User: The target is prefoldin subunit beta from Archaea, and the binder is a nanobody; both are numbered sequentially along the chains shown, not by an antibody scheme. Every structure and every binding outcome we discuss is a computer model's estimate, not a laboratory measurement.
Target sequence: MVELNLTPHLQEKLEQAQKLQGELEVIVAQRYQLEVSLKEVEKSLEELEKVGDDAPIYKHVGSILVRAKSKDEVKKELEEKKEMLELRIKAVQRQQELLQKKYEEIQREFAAAYGGGAVSG
Starting nanobody, our first working design: QVQLQESGGGLVQAGGSLRLTCALSERIFRRYNTGWFRQPPGKEREFVASLSASGLLSHYTDSVKGRFTISRDNAENTLYLQMNSLKTEDTAVYYCAASKRFIPAVPEFYDYWGQGTQVTVSS

Predicted complex (target, then binder):
Amino acid sequence: MVELNLTPHLQEKLEQAQKLQGELEVIVAQRYQLEVSLKEVEKSLEELEKVGDDAPIYKHVGSILVRAKSKDEVKKELEEKKEMLELRIKAVQRQQELLQKKYEEIQREFAAAYGGGAVSG
Amino acid sequence: QVQLQESGGGLVQAGGSLRLTCALSERIFRRYNTGWFRQPPGKEREFVASLSASGLLSHYTDSVKGRFTISRDNAENTLYLQMNSLKTEDTAVYYCAASKRFIPAVPEFYDYWGQGTQVTVSS
Repeated sequence: MVELNLTPHLQEKLEQAQKLQGELEVIVAQRYQLEVSLKEVEKSLEELEKVGDDAPIYKHVGSILVRAKSKDEVKKELEEKKEMLELRIKAVQRQQELLQKKYEEIQREFAAAYGGGAVSG
Repeated sequence: QVQLQESGGGLVQAGGSLRLTCALSERIFRRYNTGWFRQPPGKEREFVASLSASGLLSHYTDSVKGRFTISRDNAENTLYLQMNSLKTEDTAVYYCAASKRFIPAVPEFYDYWGQGTQVTVSS
């Protein structure tokens, strides 16, 4: 057991840091899921460019496949999904950055109190 | 019984690469946040990098950002430090360490320490 004599202020900050760790892990997991989805859409757009204008194209609607009306319809839907995913990723990145900044403020308080190693973000 | 054991240190030319390995007990690996510290000659131990118990959150000291990568292998209970573009100022004894707390840059919060592995970077 570490023999650290924490002030009430630093003990509260330690608890905040532990809570922030949990919140950051949720946000990072969300971001990874969105990034996987974005990669899938980008691959679909890449493969779609290889298909001729008259080729039959099928898309998933839930658990069934439905024939698309045209290549252009599918391209437009994928581009809209890509844009939505990009916006959501940016929003989650901003949330992550705010929580990281708060966490780094806590690290600086501990470094000042204990003279610890260099702090980095 | 050894709880943490580093390996992979050695002598390398500036600009080169090394990969450090830390073997951890399953109990520590599953439950603890992990990190790498180093002690340069004649200086105090300083923080290098850390990785949360989940493997999702990492921190790096500014001087190694972009050159070093911390990672873990859950199947082998192993923590790694990939060190690229090594500089002479990276010369140090490198330690792996584990902590219940997620305050990466404060060595006093680390409960378990390895014995250290020497990394020497020649010009």
Take two edits made together in CDR3: arginine 101 to tyrosine and alanine 105 to glycine. What happens to binding of the target?

Model: Binding probably improves, so both edits are carried forward. In the starting model, the binder's Arg101 packs against the target's Leu14. Tyr101 reaches Leu4, Leu14 and Gln18, perhaps because an aromatic ring suits this partly greasy patch better than a charged chain. Residue 105 makes only slight contact either way, moving from Gln107, Gly116 and Gly117 to Gln107 and Val119. The edits came together, so neither can claim the gain.

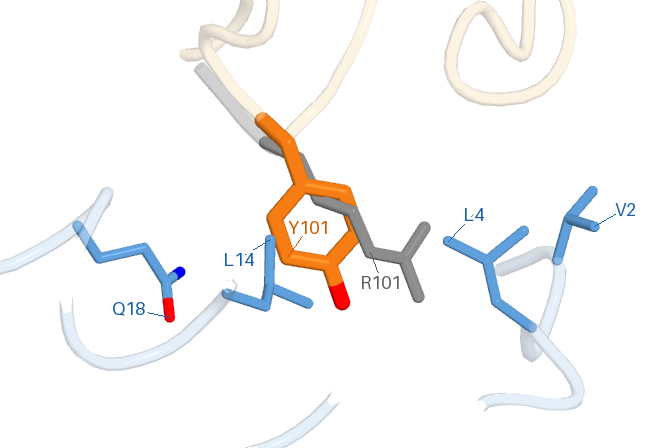
Arginine 101 to tyrosine, with the old side chain in gray, the new one in orange and the target's Val2, Leu4, Leu14 and Gln18 in blue. Each close-up shows one of several predicted models, with close polar atoms joined by dashes; the text goes by what most predictions agree on, which may be fewer bonds.

User: Next, CDR2. How would you classify serine 54 to aspartate: enhancing, neutral or detrimental?

Model: Detrimental, and strongly so in the prediction; the working design keeps its serine. Ser54 hydrogen-bonds to the target's Glu25. With Asp54 the model settles on no reliable placement, so there are no new contacts to read. A likely reason is charge: aspartate puts a second negative group beside a glutamate.

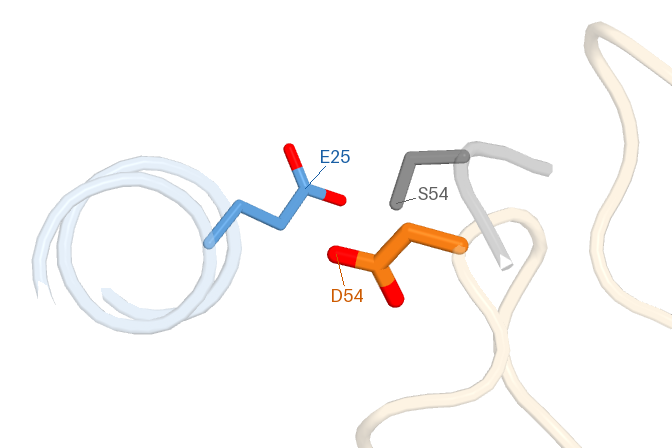
Serine 54 to aspartate, shown with the target's Glu25.

User: Leucine 57 to methionine, also in CDR2: good or bad for binding?

Model: Bad, according to the model, though not drastically, and leucine stays. Leu57 packs on the target's Gln21, Leu24 and Glu25, and Met57 touches the same three. The one listed loss is elsewhere, where the binder's Asp62 no longer packs on the target's Ser120. The contacts at position 57 therefore don't explain the drop.

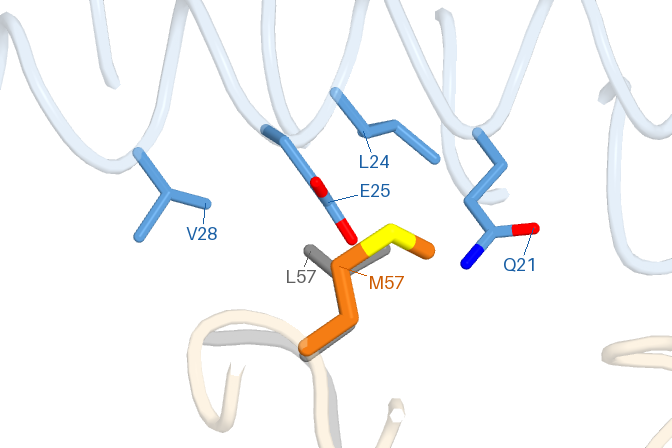
Leucine 57 to methionine, shown with the target's Gln21, Leu24, Glu25 and Val28.

User: I need a binder at least as good as the working design. Does a variant with leucine 56 to valine in CDR2 and glycine 105 to aspartate in CDR3 clear that bar?

Model: No, it is predicted to fall short, and neither edit is kept. Val56 still packs on the target's Glu25 and adds Val28, while Asp105 gains a hydrogen bond to Gln107. Pro104 and Phe109 also pick up packing, on Gln107 and Leu14. Against that, Phe47 lets go of Val119, His59 loses its hydrogen bond to Gln100, and Asp62 leaves Ser120. Those losses may outweigh the gains, but this pair can't show which edit is to blame.

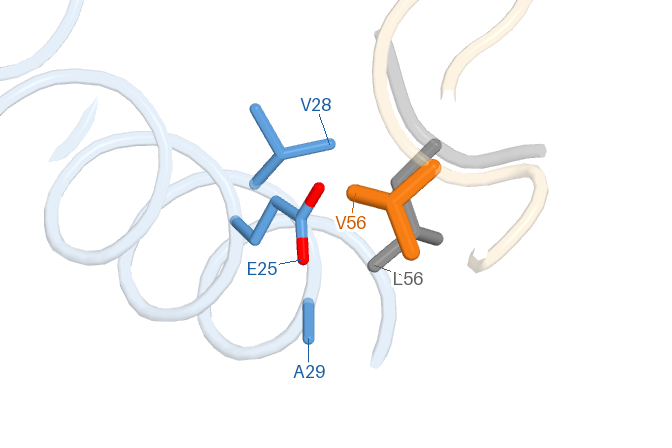
Leucine 56 to valine from the paired variant, shown with the target's Glu25, Val28 and Ala29.

User: Back to position 54, this time serine to proline. Does this variant retain less affinity for the target than the working design?

Model: Yes, it is expected to retain less, so serine stays again. Ser54's hydrogen bond to the target's Glu25 gives way to simple packing by Pro54 on the same residue. Proline's side chain has no group to make that bond, which probably contributes. The neighborhood shifts too: Pro104 swaps its packing on Tyr103 for Gln107 and loses its backbone hydrogen bond to Gln107, Asp62 loses Ser120, and Phe109 gains Leu14.

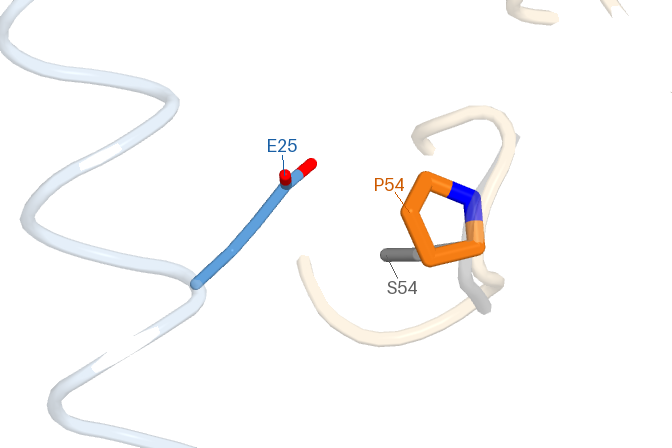
Serine 54 to proline, shown with the target's Glu25.

User: What happens to binding if leucine 56 to valine is made alone?

Model: Binding probably deteriorates, and the working design is unchanged. This separates one half of the earlier pair: the valine is unfavorable by itself, while the effect of aspartate 105 stays open. Val56 packs on the target's Glu25 and Val28, where Leu56 held only Glu25. Yet Ser52 loses its hydrogen bond to Glu25, and His59 loses its own to Gln100. Thr61 gains one to the backbone of Ala118, and Pro104 and Phe109 gain packing on Gln107 and Leu14. Perhaps the smaller valine supports the surrounding CDR2 contacts less well.

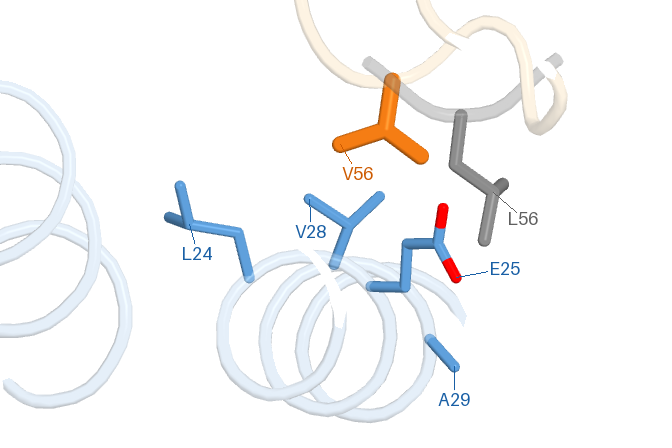
Leucine 56 to valine made alone, shown with the target's Leu24, Glu25, Val28 and Ala29.

User: In CDR3, how would you classify glutamate 108 to tryptophan: enhancing, neutral or detrimental?

Model: Neutral, by the prediction, so glutamate remains in the working design. Glu108 packs on the target's Tyr114. Trp108 keeps that contact and spreads onto Leu4 and Leu6, as a large aromatic side chain can, and Phe109 gains Leu14. But Phe47 loses Val119, His59 loses its hydrogen bond to Gln100, and Asp62 loses Ser120. Local gains and distant losses may roughly cancel.

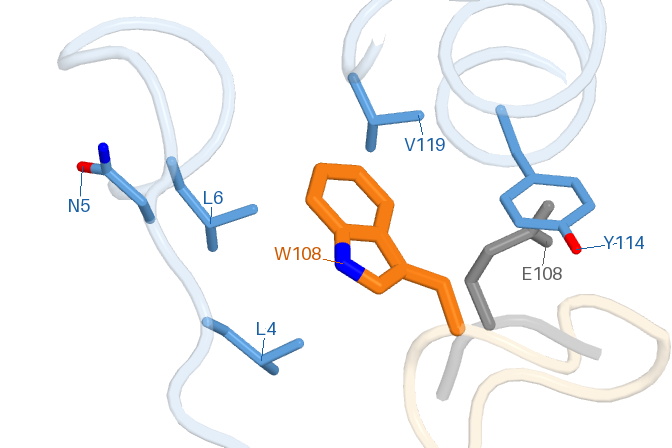
Glutamate 108 to tryptophan, shown with the target's Leu4, Asn5, Leu6, Tyr114 and Val119.

User: Position 57 again, with leucine to aspartate. Good or bad for binding?

Model: Bad, and by a wide margin in the model; leucine is retained. Leu57 packs on the target's Gln21, Leu24 and Glu25, but with Asp57 no dependable arrangement emerges. Aspartate gives up the greasy surface that faces Leu24 and brings negative charge close to Glu25, and either could hurt.

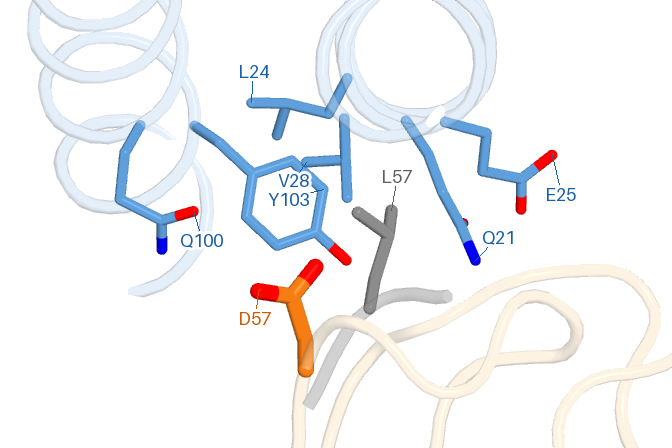
Leucine 57 to aspartate, shown with the target's Gln21, Leu24, Glu25, Val28, Gln100 and Tyr103.

User: And leucine 57 to alanine, which carries no charge? Does that variant match the working design?

Model: No, it falls well short in the prediction, and leucine stays. Once more the model finds no placement it trusts, so the new contacts are unknown. Alanine is nonpolar but much smaller than leucine, so it probably can't fill the space against Gln21, Leu24 and Glu25. Being nonpolar is apparently not enough here.

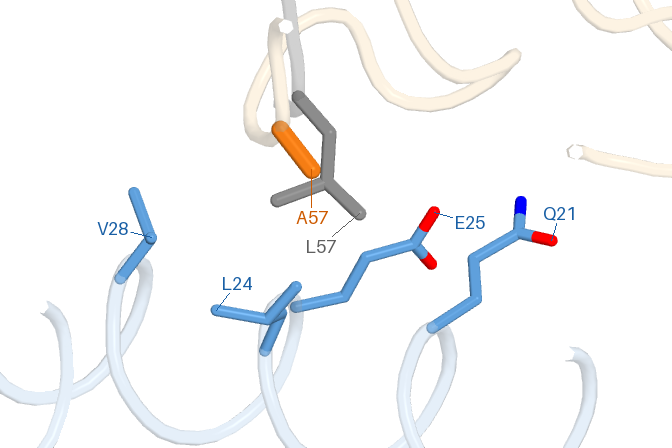
Leucine 57 to alanine, shown with the target's Gln21, Leu24, Glu25 and Val28.

User: Now two arginines together: asparagine 33 to arginine in CDR1 and phenylalanine 102 to arginine in CDR3. Does this variant retain less affinity than the working design?

Model: Yes, far less by the model's estimate, and neither edit is adopted. Asn33 only grazes the target's Gln21. Phe102 does more, packing on Gln21 and Tyr103 while its backbone hydrogen-bonds to Tyr103. The doubly edited binder has no credible pose. Replacing an aromatic ring with a charged chain could plausibly cost that packing, but the two effects can't be separated.

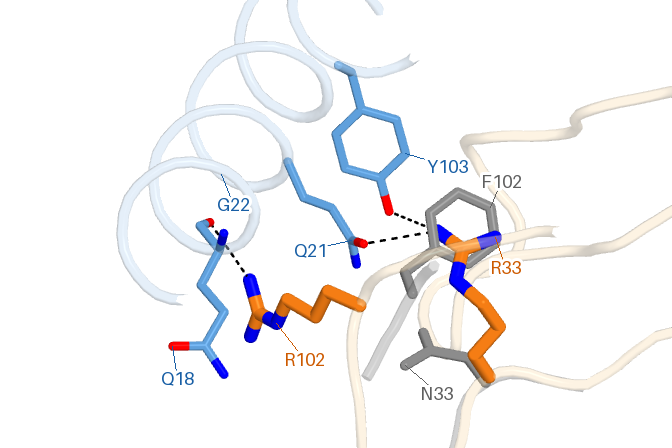
Phenylalanine 102 to arginine and asparagine 33 to arginine, shown with the target's Gln18, Gln21, Gly22 and Tyr103.

User: What happens to binding with lysine 100 to isoleucine, in CDR3?

Model: Binding probably deteriorates, so lysine stays. Neither Lys100 nor Ile100 keeps a steady contact with the target. Elsewhere, Phe109 gains packing on Leu14 and Asp62 loses Ser120. That is too little to explain the result.

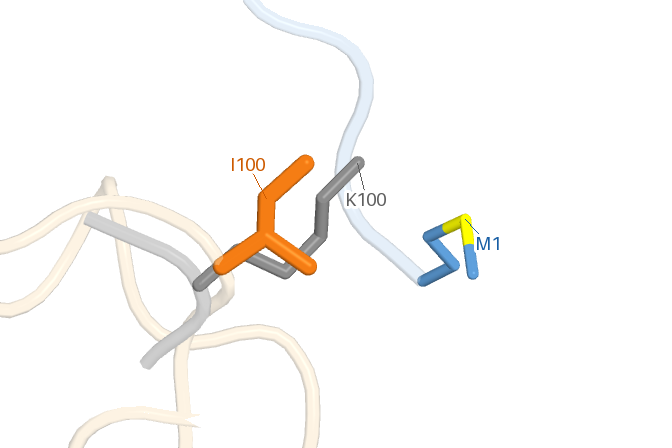
Lysine 100 to isoleucine, shown with the target's Met1.

User: One more at position 57: leucine to asparagine. Enhancing, neutral or detrimental?

Model: Detrimental, with a large predicted loss, and leucine is kept. As with aspartate and alanine, the model can't place the variant with confidence. Asparagine is uncharged, so negative charge can't be the whole story at this position. Losing leucine's nonpolar bulk against Gln21, Leu24 and Glu25 is the likelier common thread among those three.

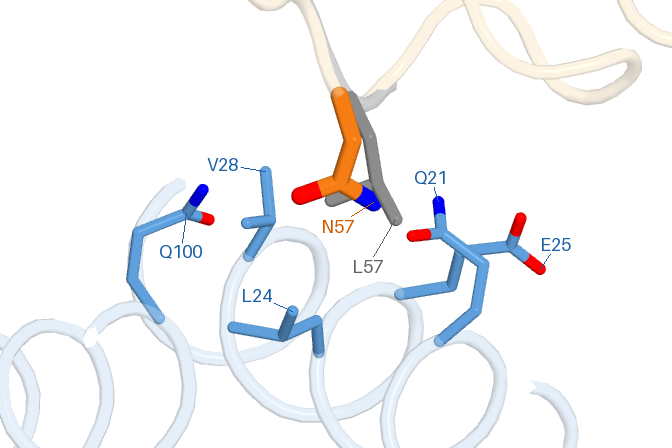
Leucine 57 to asparagine, shown with the target's Gln21, Leu24, Glu25, Val28 and Gln100.

User: Histidine 59 to methionine, near the end of CDR2: good or bad?

Model: Good, in the model's view, and methionine 59 joins the working design. His59 hydrogen-bonds to the target's Gln100. Met59 gives that up and packs on Tyr103, Val119 and Ser120, a trade that may suit its long, nonpolar side chain. Nearby, Tyr60 forms a backbone-to-backbone hydrogen bond with Ser120 and Lys65 hydrogen-bonds to Ser120, although Asp62 stops packing there.

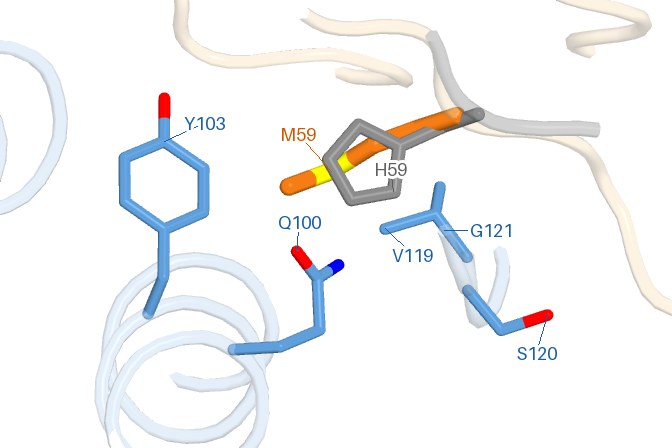
Histidine 59 to methionine, shown with the target's Gln100, Tyr103, Val119, Ser120 and Gly121.

User: With methionine 59 in place, try serine 99 to glutamine at the start of CDR3. Does it clear the bar set by the working design?

Model: Yes, and it is predicted to surpass it, so glutamine 99 is carried forward. The reason is not visible at the residue itself, since neither Ser99 nor Gln99 holds a steady contact with the target. Further along the loop, Gly105 gains a backbone-to-backbone hydrogen bond with Gly117, and packing on Tyr114 passes from Val106 to Phe109. An indirect effect on the loop is possible, but the contacts don't prove it.

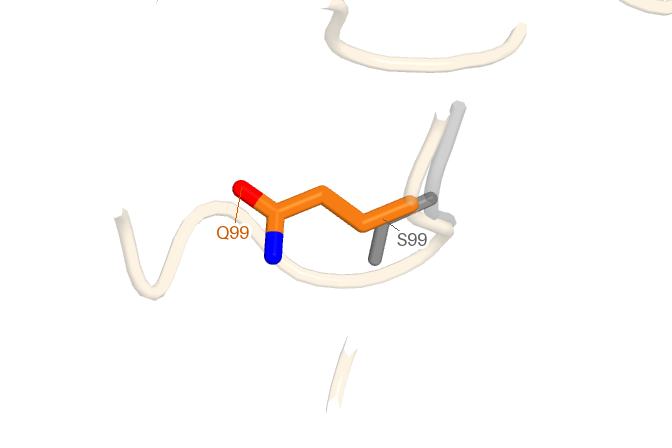
Serine 99 to glutamine, with no target residue close enough to be drawn.

User: Next, a CDR3 pair: tyrosine 101 to asparagine and isoleucine 103 to leucine. Does it retain less affinity than the working design?

Model: Yes, it is predicted to retain less, and both edits are dropped. Tyr101 packs on the target's Leu14 and Gln18; Asn101 still packs on Leu14 and hydrogen-bonds to Gln18. Leu103 keeps Ile103's packing on Leu14 and Phe110, and Asp111 even gains a hydrogen bond to the backbone of Val2. Asparagine's smaller, non-aromatic side chain may cover less surface, but the pair leaves the cause unsettled.

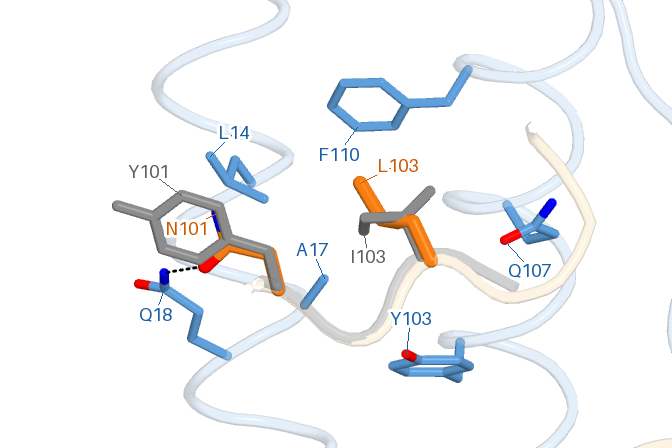
Isoleucine 103 to leucine and tyrosine 101 to asparagine, shown with the target's Leu14, Ala17, Gln18, Tyr103, Gln107 and Phe110.

User: What happens to binding with arginine 30 to serine, in CDR1?

Model: Binding probably stays level, and arginine remains. Neither side chain has a steady contact with the target, which fits the absence of any clear effect.

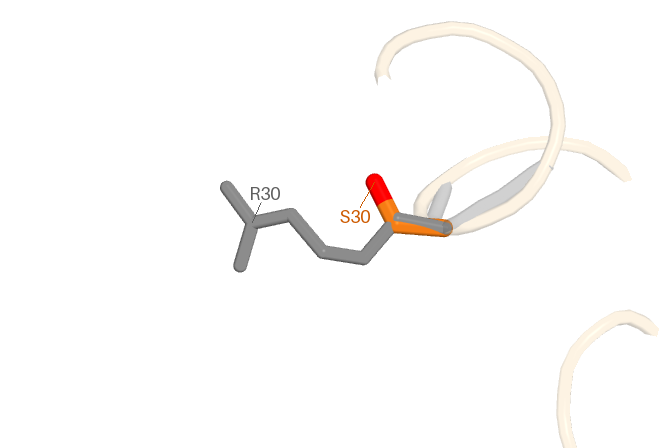
Arginine 30 to serine, with no target residue close enough to be drawn.

User: And serine 52 to phenylalanine, in CDR2: how would you classify it?

Model: Detrimental, by a large predicted margin, so serine 52 stays. Ser52 hydrogen-bonds to the target's Glu25. Phe52 packs on Gln21, Leu24 and Glu25 instead, but Leu57 loses Gln21 and Glu25, and Leu56 loses Glu25. The bulky ring seems to take over surface the leucines were using. New contacts from Asn33 to Gln21, Pro104 to Gln107 and Val106 to Tyr114 don't make up for it.

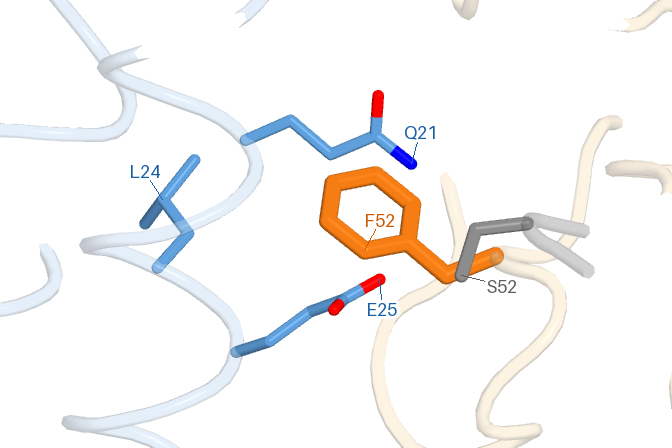
Serine 52 to phenylalanine, shown with the target's Gln21, Leu24 and Glu25.

User: Which design is the best overall, then?

Model: It is the one carrying tyrosine 101, glycine 105, methionine 59 and glutamine 99. It is predicted to bind far better than the start, with moderate confidence in the modelled interface.
Best design: QVQLQESGGGLVQAGGSLRLTCALSERIFRRYNTGWFRQPPGKEREFVASLSASGLLSMYTDSVKGRFTISRDNAENTLYLQMNSLKTEDTAVYYCAAQKYFIPGVPEFYDYWGQGTQVTVSS

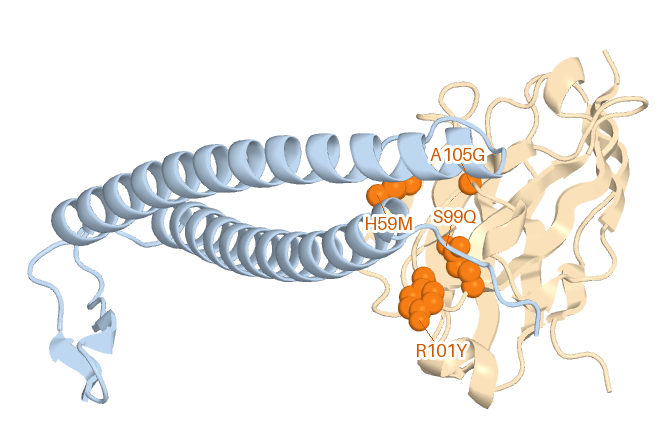
The whole final complex, with the target in pale blue, the binder in pale orange and the side chains that differ from the start as orange spheres.

User: What does this target want from a binder?

Model: The predictions favor a CDR2 that fits closely around the target's Gln21, Leu24, Glu25 and Val28. Position 57 wants leucine: methionine is worse, and alanine, asparagine and aspartate are far worse. Position 56 also favors leucine over valine. Positions 52 and 54 favor small serines that hydrogen-bond to Glu25; avoid a bulky ring at 52, and proline or, above all, aspartate at 54.

At 59, a long nonpolar methionine is favored over histidine, reaching Tyr103, Val119 and Ser120 beside the target's tail.

In CDR3, tyrosine at 101 looks suited to Leu14 and Gln18, and Phe102 and Ile103 are best left alone, though the evidence at all three comes from paired edits. Glycine at 105 belongs to a favorable pair, and its backbone meets Gly117 in the final model; aspartate there was never tested alone. Position 108 accepts glutamate or tryptophan about equally, and position 30 accepts arginine or serine.

Finally, don't ignore residues without direct contacts. The predictions favor glutamine at 99 and lysine over isoleucine at 100, for reasons the contacts leave unexplained.